Researcher: The target is a protein-tyrosine-phosphatase from Sordariales.

Target sequence: MTQLTSPHHDNVSISQIEPNLYLGNIESSFSIPCLISHGIAALVSVSSTHHPEWSRPANRKLVPKENHYQFIPCEDSPTQDILFCLENICDFIDAHIGVPSVQQILSEVKPGEDGEDVLRREMGRRRRVLVHCDEGASRSPAIVIAYLMRRDKRSLRAAMKEVRARRSCVKPNRSFVEQLRVWERVGYKVWEDKEKQVPAEGYKRWLDKRDRKVNNQICLSDG

Starting minibinder: MTFLERVDASLPPLKRKIFRGYRKIISDLKDEIAKTSDGANKAELENQLQLMQLNFSYFVKEVTA

This is the structural model for those sequences.
């Protein structure tokens, strides 16, 4: 059945990147049927504004705000800094879909339980995470690529190729691609300290370069 | 002797239990997928298989490091 609808309300676009990791557009993030059919229980929203649809009771029941929802204010622009928050976002995603360590599994084995029992229980705890932006083509793919690079120690090229194989429209803007190169170069740690006051050298150089571009634009406008 | 048989033989009892659990679940999922004709149910089983295979690969890397 084909139905013409407003492009802003029924254009759900969602792609499975991995069993528990999804990329999508803004419509996928608040469509109740979409969230239910894919079992989405955690959301990373990469958007310039917070949308009221995410606060509706039905949406909050599926994706409770505490520990299951992360909003990232972000424009699809050449000067938008995504490196600032990549460690935190990757930790958030990993908390929901990360591979359990050997020690974690061993600590959860109950007396008399076989290996199959503990592993099936661990599999049942997993949450599916949707990472989305407006189109699911630039901002949110940059986040997913960053996560796969850190989790797997994978090159930008390899992670981009994998993500594009599952969602062909993926094309992070040029600045985000440059920032992902910085992310790889700094070993996936953009801060030298826990208080996040001291950027790693490669991140500091990117910031300085970005700030010079912004200052040049201000100086050129009406003098 | 295959690589996986060598890993099994080398593990202490609790880790071996987990290793065998992974292999059992993966085998059972493959068998269930082969018997499943409903597209939605089959896709869910395939997602579970992919997840279990990923977790198994990391487990093997960690216990043989």
């Amino acid at each position: 059945m084909t139905q013409l609808t407003s492009p802003h309300h029924d254009n759900v676009s969602i792609s499975q990147i991995e069993p528990n990791l999804y990329l999508g557009n803004i419509e996928s993030s608040f469509s109740i049927p979409c969230l239910i059919s894919h079992g989405i229980a955690a959301l990373v929203s990469v958007s310039s504004t917070h949308h009221p649809e995410w606060s509706r009771p039905a949406n909050r029941k599926l994706v409770p705000k505490e520990n299951h929802y992360q909003f990232i204010p972000c424009e699809d622009s050449p000067t938008q800094d995504i490196l600032f928050c990549l460690e935190n976002i990757c930790d958030f995603i990993d908390a929901h879909i990360g591979v359990p360590s050997v020690q974690q599994i061993l600590s959860e084995v109950k007396p008399g339980e076989d290996g199959e029992d503990v592993l099936r229980r661990e599999m049942g705890r997993r949450r599916r995470v949707l990472v989305h932006c407006d189109e699911g083509a630039s901002r949110s793919p940059a986040i997913v690529i960053a996560y796969l690079m850190r989790r797997d120690k994978r090159s930008l090229r390899a992670a981009m190729k994998e993500v594009r194989a599952r969602r062909s429209c993926v094309k992070p803007n040029r600045s985000f691609v440059e920032q992902l190169r910085v992310w790889e170069r700094v070993g996936y740690k953009v801060w030298e300290d826990k208080e996040k006051q001291v950027p790693a050298e490669g991140y500091k150089r990117w910031l300085d370069k970005r700030d010079r571009k912004v200052n040049n634009q201000i100086c050129l406008s009406d003098g | 002797m295959t690589f996986l048989e060598r890993v099994d033989a080398s593990l202490p009892p609790l880790k071996r239990k987990i290793f065998r659990g992974y292999r059992k679940i993966i085998s059972d999922l493959k068998d269930e997928i082969a018997k499943t004709s409903d597209g939605a149910n089959k896709a869910e089983l395939e997602n579970q298989l992919q997840l279990m295979q990923l977790n198994f690969s990391y487990f093997v890397k960690e216990v043989t490091a």

All structures and binding changes here come from a model's prediction for each variant, not from measurement.

What does Phe59Leu do to the binder?

Modeller: Predicted binding is weaker. Leucine still touches target Val102, but binder Leu14, Lys15 and Val63 lose their respective contacts with target Val109, Leu106 and Val102. The larger ring may help seat this hydrophobic patch.

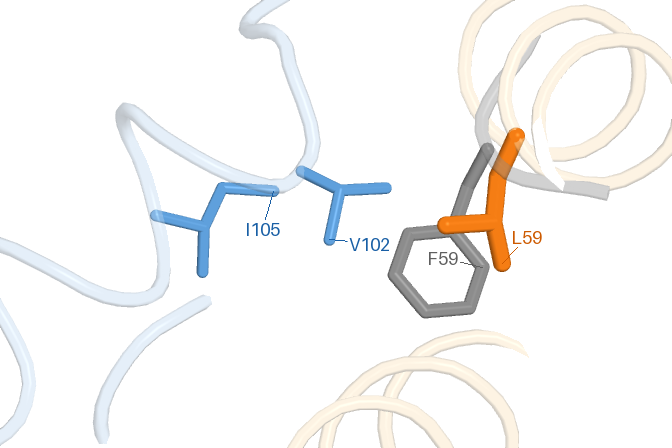
Phe59Leu beside target Val102 and Ile105, with the old side chain gray, the new one orange and target residues blue. These views use one predicted model apiece and draw its polar contacts as dashes; the description keeps to bonds found in a majority of the models.

Researcher: And Ile25Arg + Gln50Val + Glu62Ser?

Modeller: This candidate is far less likely to bind, by the model. The original residues meet target Glu116, Leu119 and Arg120 through Ile25, Pro19 through Gln50, and Val102 through Glu62. The variant cannot be placed reliably, so its contacts offer no explanation.

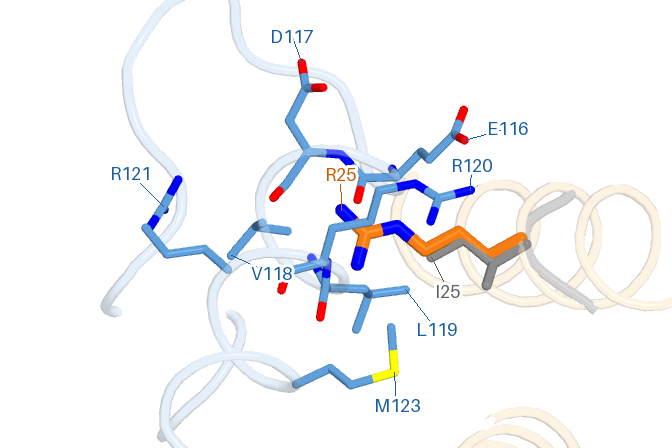
Ile25Arg, overlaid on the earlier pose, near target Glu116, Leu119 and Arg120.

Researcher: What about Ile25Met + Tyr58Glu + Glu62Asp?

Modeller: It is expected to be a much weaker binder. Methionine keeps isoleucine's partners, but position 58 loses its hydrogen bond to target Asp152, and position 62 its bond to the target's Val102 backbone. Aspartate may be too short, and Glu58 may repel Asp152, though neither effect is isolated.

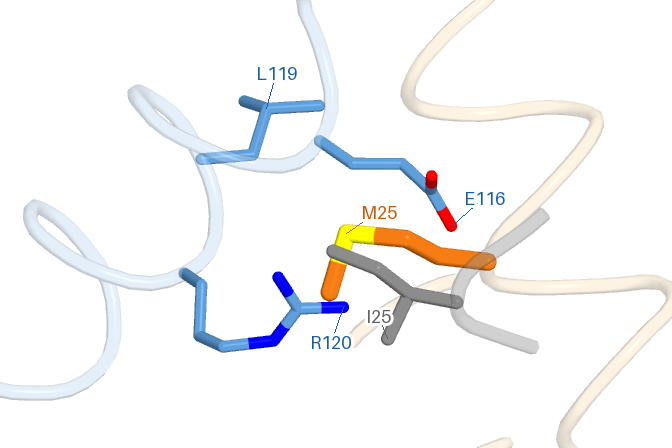
Ile25Met with target Glu116, Leu119 and Arg120.

Researcher: How does Gln50Phe + Glu62Ile fare?

Modeller: The pair is predicted to be harmful. Phe50 reaches target Glu18 as well as Pro19, but isoleucine's side chain cannot hydrogen-bond to the Val102 backbone, and binder Leu54 leaves target Val99. Those losses may outweigh the added packing.

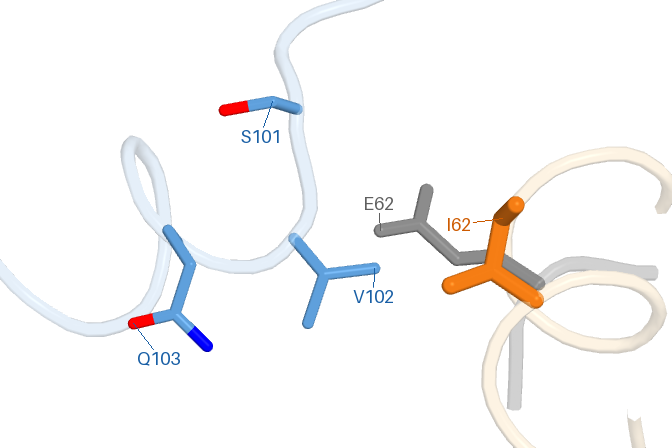
Glu62Ile beside target Ser101, Val102 and Gln103.

Researcher: What happens with Met52Phe?

Modeller: Predicted binding is stronger. Methionine touches only target Met123, whereas phenylalanine also lies against Leu119 and Arg120. Its broad ring probably covers this face of the target helix more fully. This candidate becomes the template, the design that subsequent mutations build on.

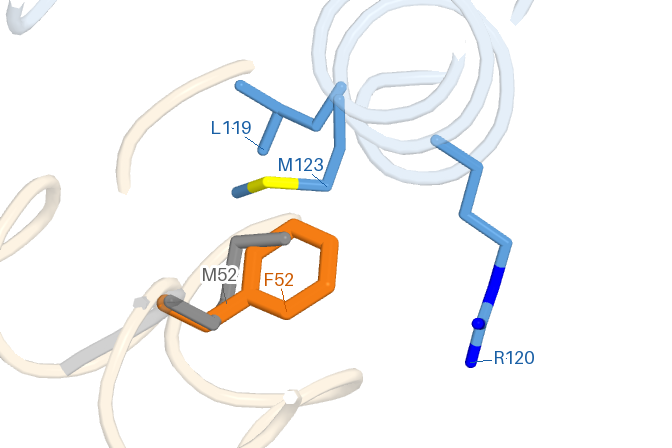
Met52Phe with target Leu119, Arg120 and Met123.

Researcher: And Ile18Val + Tyr22Leu?

Modeller: That is expected to be a weaker binder than the template. Both residues still touch target Leu119, and Val18 keeps Ile105, but binder Leu51 loses target Met123 and binder Val63 loses Val102. Smaller side chains may loosen the surrounding fit.

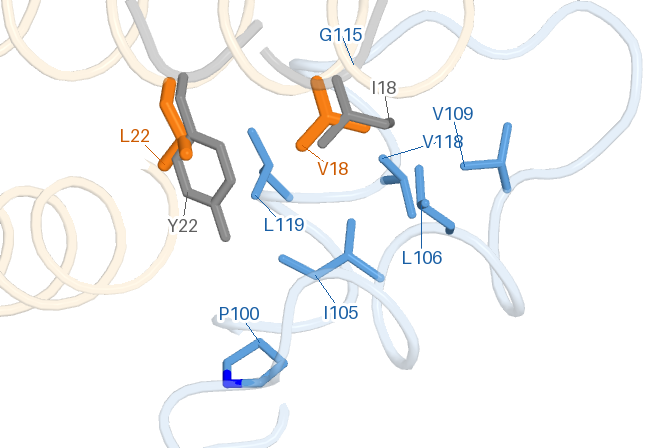
Ile18Val + Tyr22Leu near target Ile105 and Leu119.

Researcher: What does Tyr58Asp do?

Modeller: Predicted binding is much weaker. In the template, tyrosine rests on target Val99 and Asp152 and hydrogen-bonds to Asp152 and the Arg151 backbone. Aspartate keeps only Val99, probably being too short and poorly suited to an acidic neighbour. Binder Leu54 also loses its Val99 contact, and binder Glu62 its hydrogen bond.

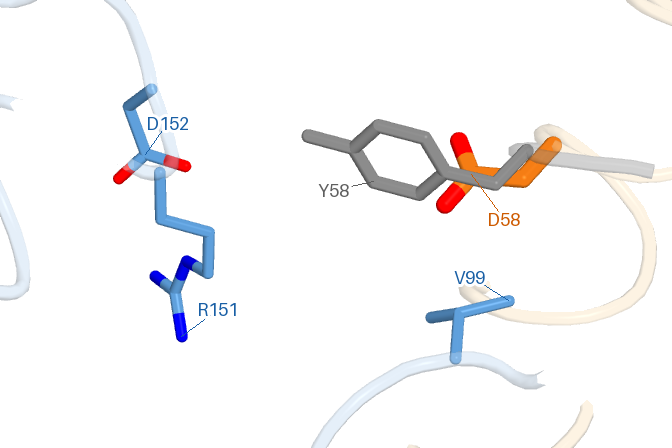
Tyr58Asp with target Val99, Arg151 and Asp152.

Researcher: How about Lys24Tyr + Tyr58Lys?

Modeller: By the model, it is less likely to bind. Position 24 touches target Glu116 either way. Lys58 keeps target Val99 but loses tyrosine's hydrogen bonds and brings positive charge near Arg151, a plausible penalty. Binder Asn47 also parts from target Pro19.

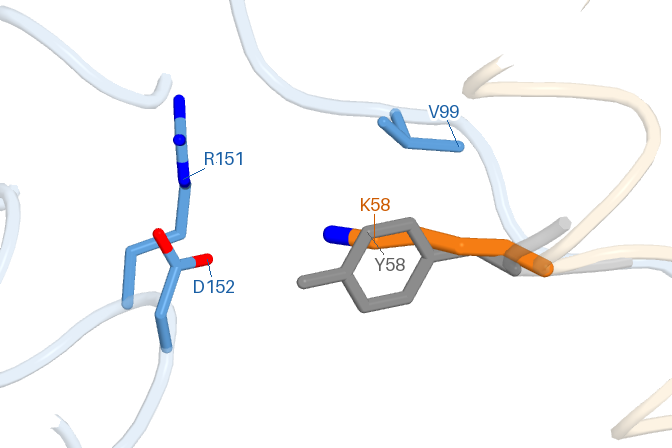
Tyr58Lys beside target Val99, Arg151 and Asp152.

Researcher: And Tyr22Phe?

Modeller: It is predicted to be harmless, with no clear gain. Either ring meets target Leu119, suggesting the hydroxyl is dispensable here. New contacts elsewhere, with target Gln16, Met123 and Ser101, make little apparent difference, and the template keeps tyrosine.

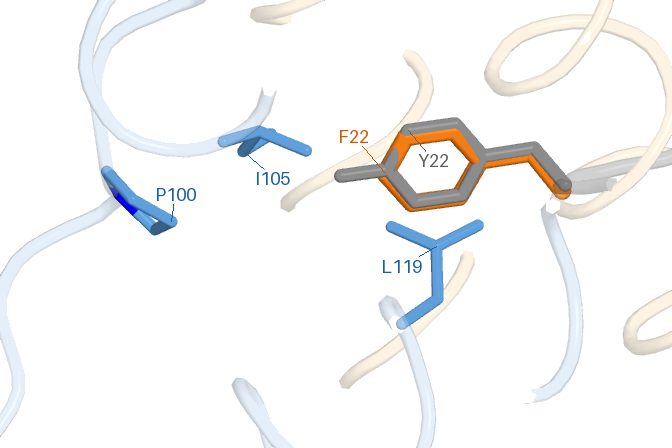
Tyr22Phe near target Pro100, Ile105 and Leu119.

Researcher: What about Lys15Leu + Ile18Tyr + Glu62Lys?

Modeller: Together they are predicted to be harmful. Leu15 trades target Leu106 for Ile105, and Tyr18 adds target Val118 and a hydrogen bond to Glu122. However, Lys62 shifts to target Val99, giving up the Val102 backbone bond, and binder Gln50, Phe52 and Leu54 lose contacts. Local gains seem to come at a cost across the interface.

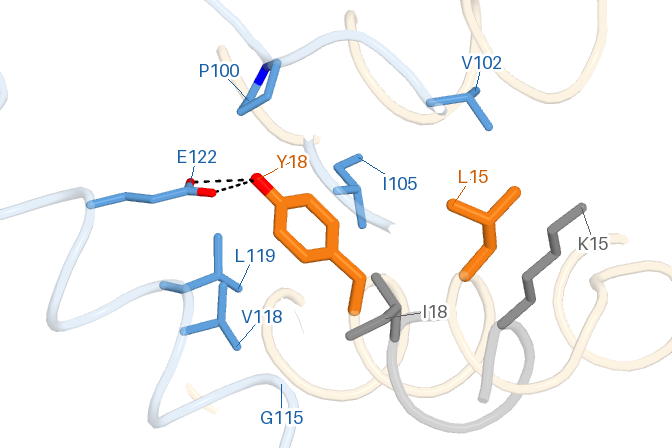
Lys15Leu + Ile18Tyr among target Val102, Ile105, Val118, Leu119 and Glu122.

Researcher: How does Lys17Trp + Tyr22Trp + Leu54Phe do?

Modeller: It is expected to be a weaker binder. Trp22 adds target Met123, and Phe54 moves from target Val99 to Glu18 and Pro19. Trp17 gains target Val109 but forfeits lysine's hydrogen bond to the Glu113 backbone, while binder Leu14, Lys15 and Lys24 lose contacts. The bulky tryptophans may unsettle their helix.

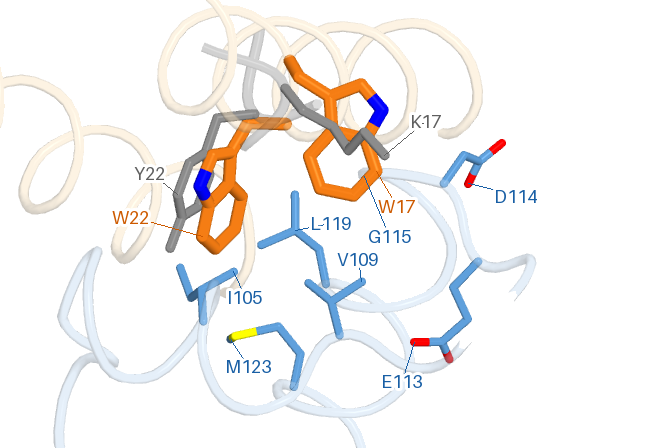
Lys17Trp + Tyr22Trp with target Val109, Glu113, Leu119 and Met123.

Researcher: And Thr2Ser + Tyr22Phe + Tyr58His?

Modeller: Predicted binding is essentially unchanged, so the template stays. Position 2 has no lasting target contact, and Phe22 keeps target Leu119. His58 lies against target Val99, Arg151 and Asp152 and preserves the Asp152 hydrogen bond, suggesting another polar ring can substitute for tyrosine.

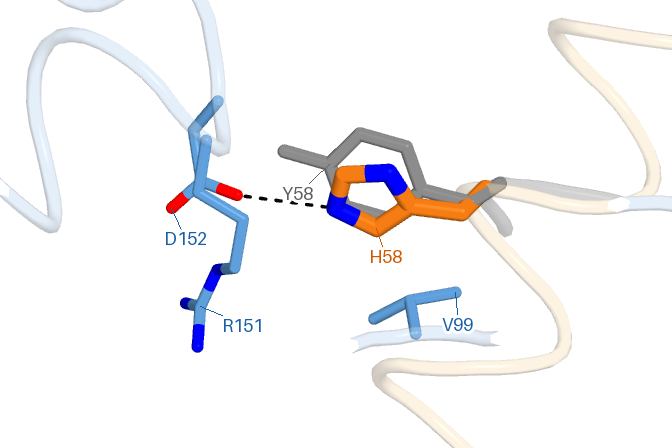
Tyr58His with target Val99, Arg151 and Asp152.

Researcher: What comes of Leu29Val + Asn47Ile + Leu51Tyr?

Modeller: This candidate is more likely to bind, by the model, and becomes the template. Ile47 keeps target Pro19 and adds Arg128. Tyr51 keeps target Pro19 and Met123 while exchanging Asn20 for Arg126. Position 29, previously without a stable partner, only grazes target Arg120. Packing against the loop arginines may explain the gain, but no mutation can be credited alone.

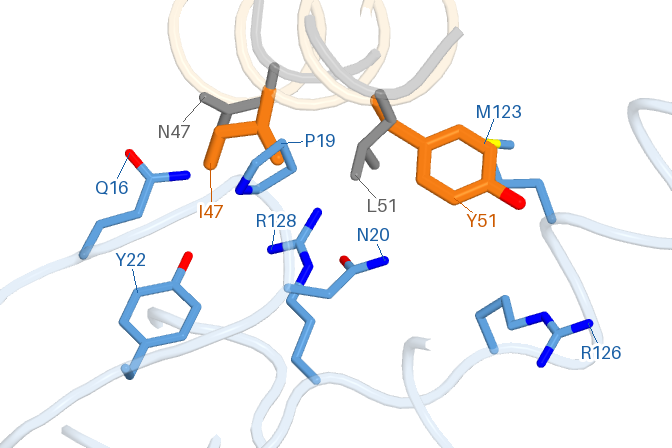
Asn47Ile + Leu51Tyr near target Pro19, Met123, Arg126 and Arg128.

Researcher: What does Tyr22Phe do on this template?

Modeller: Here, predicted binding is weaker. Phenylalanine keeps target Leu119 and even adds Met123, so the contacts do not explain the decline. A mutation that looks harmless in one background need not be so in another.

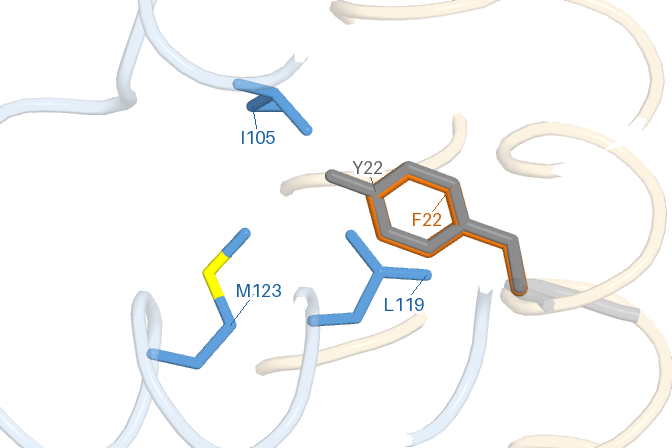
Tyr22Phe beside target Ile105, Leu119 and Met123.

Researcher: And Ile47His + Leu54Phe?

Modeller: The pair is predicted to be helpful and is kept. Where isoleucine only packs, His47 hydrogen-bonds to target Asn20, Arg128 and the Pro19 backbone. Leu54 merely brushes target Glu18, whereas Phe54 covers Glu18, Pro19 and Val99. Binder Gln50 and Tyr58 gain hydrogen bonds to target Gln16 and Arg151, although binder Tyr51 and Asn55 shed some packing. Both mutations may contribute.

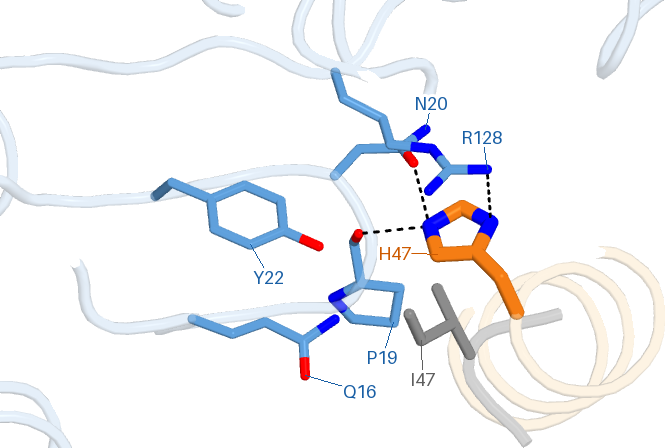
Ile47His with target Pro19, Asn20 and Arg128.

Researcher: Which design is best overall?

Modeller: That one, carrying Leu29Val + Asn47His + Leu51Tyr + Met52Phe + Leu54Phe relative to the start. Its modelled interface is confident, and it is expected to be a much stronger binder than the starting design.

Final sequence: MTFLERVDASLPPLKRKIFRGYRKIISDVKDEIAKTSDGANKAELEHQLQYFQFNFSYFVKEVTA

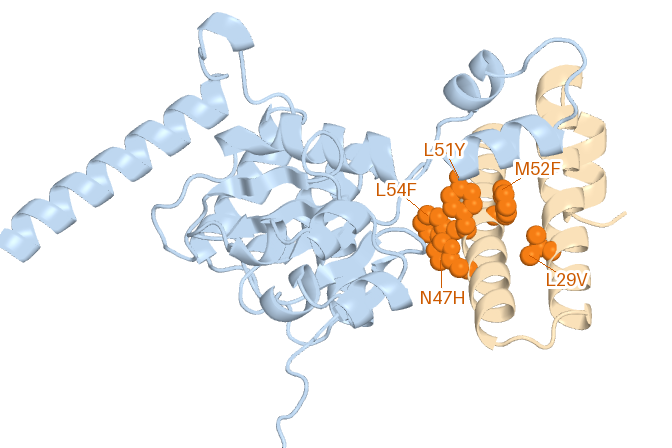
The final complex, with the target pale blue, the binder pale orange and side chains differing from the start as orange spheres.

Researcher: What does this target want from a binder?

Modeller: The predictions favor hydrophobic coverage of the target's helices, using binder Ile18, Tyr22 and Ile25 around target Leu119, and binder Phe59 on Val102. The clearest single gain is phenylalanine at 52, spanning target Leu119, Arg120 and Met123. Around target Pro19, they favor a hydrogen-bonding histidine at 47 and aromatics at 51 and 54, though that evidence comes from combinations.

They also favor a polar ring at 58 that bonds to target Asp152, and keeping binder Lys17 and Glu62 for their bonds to the target backbone. They disfavor charged residues at 58, leucine at 59 and shrinking 18 and 22 together, and tyrosine remains the safest choice at 22. Added bulk appears useful mainly where existing hydrogen bonds survive.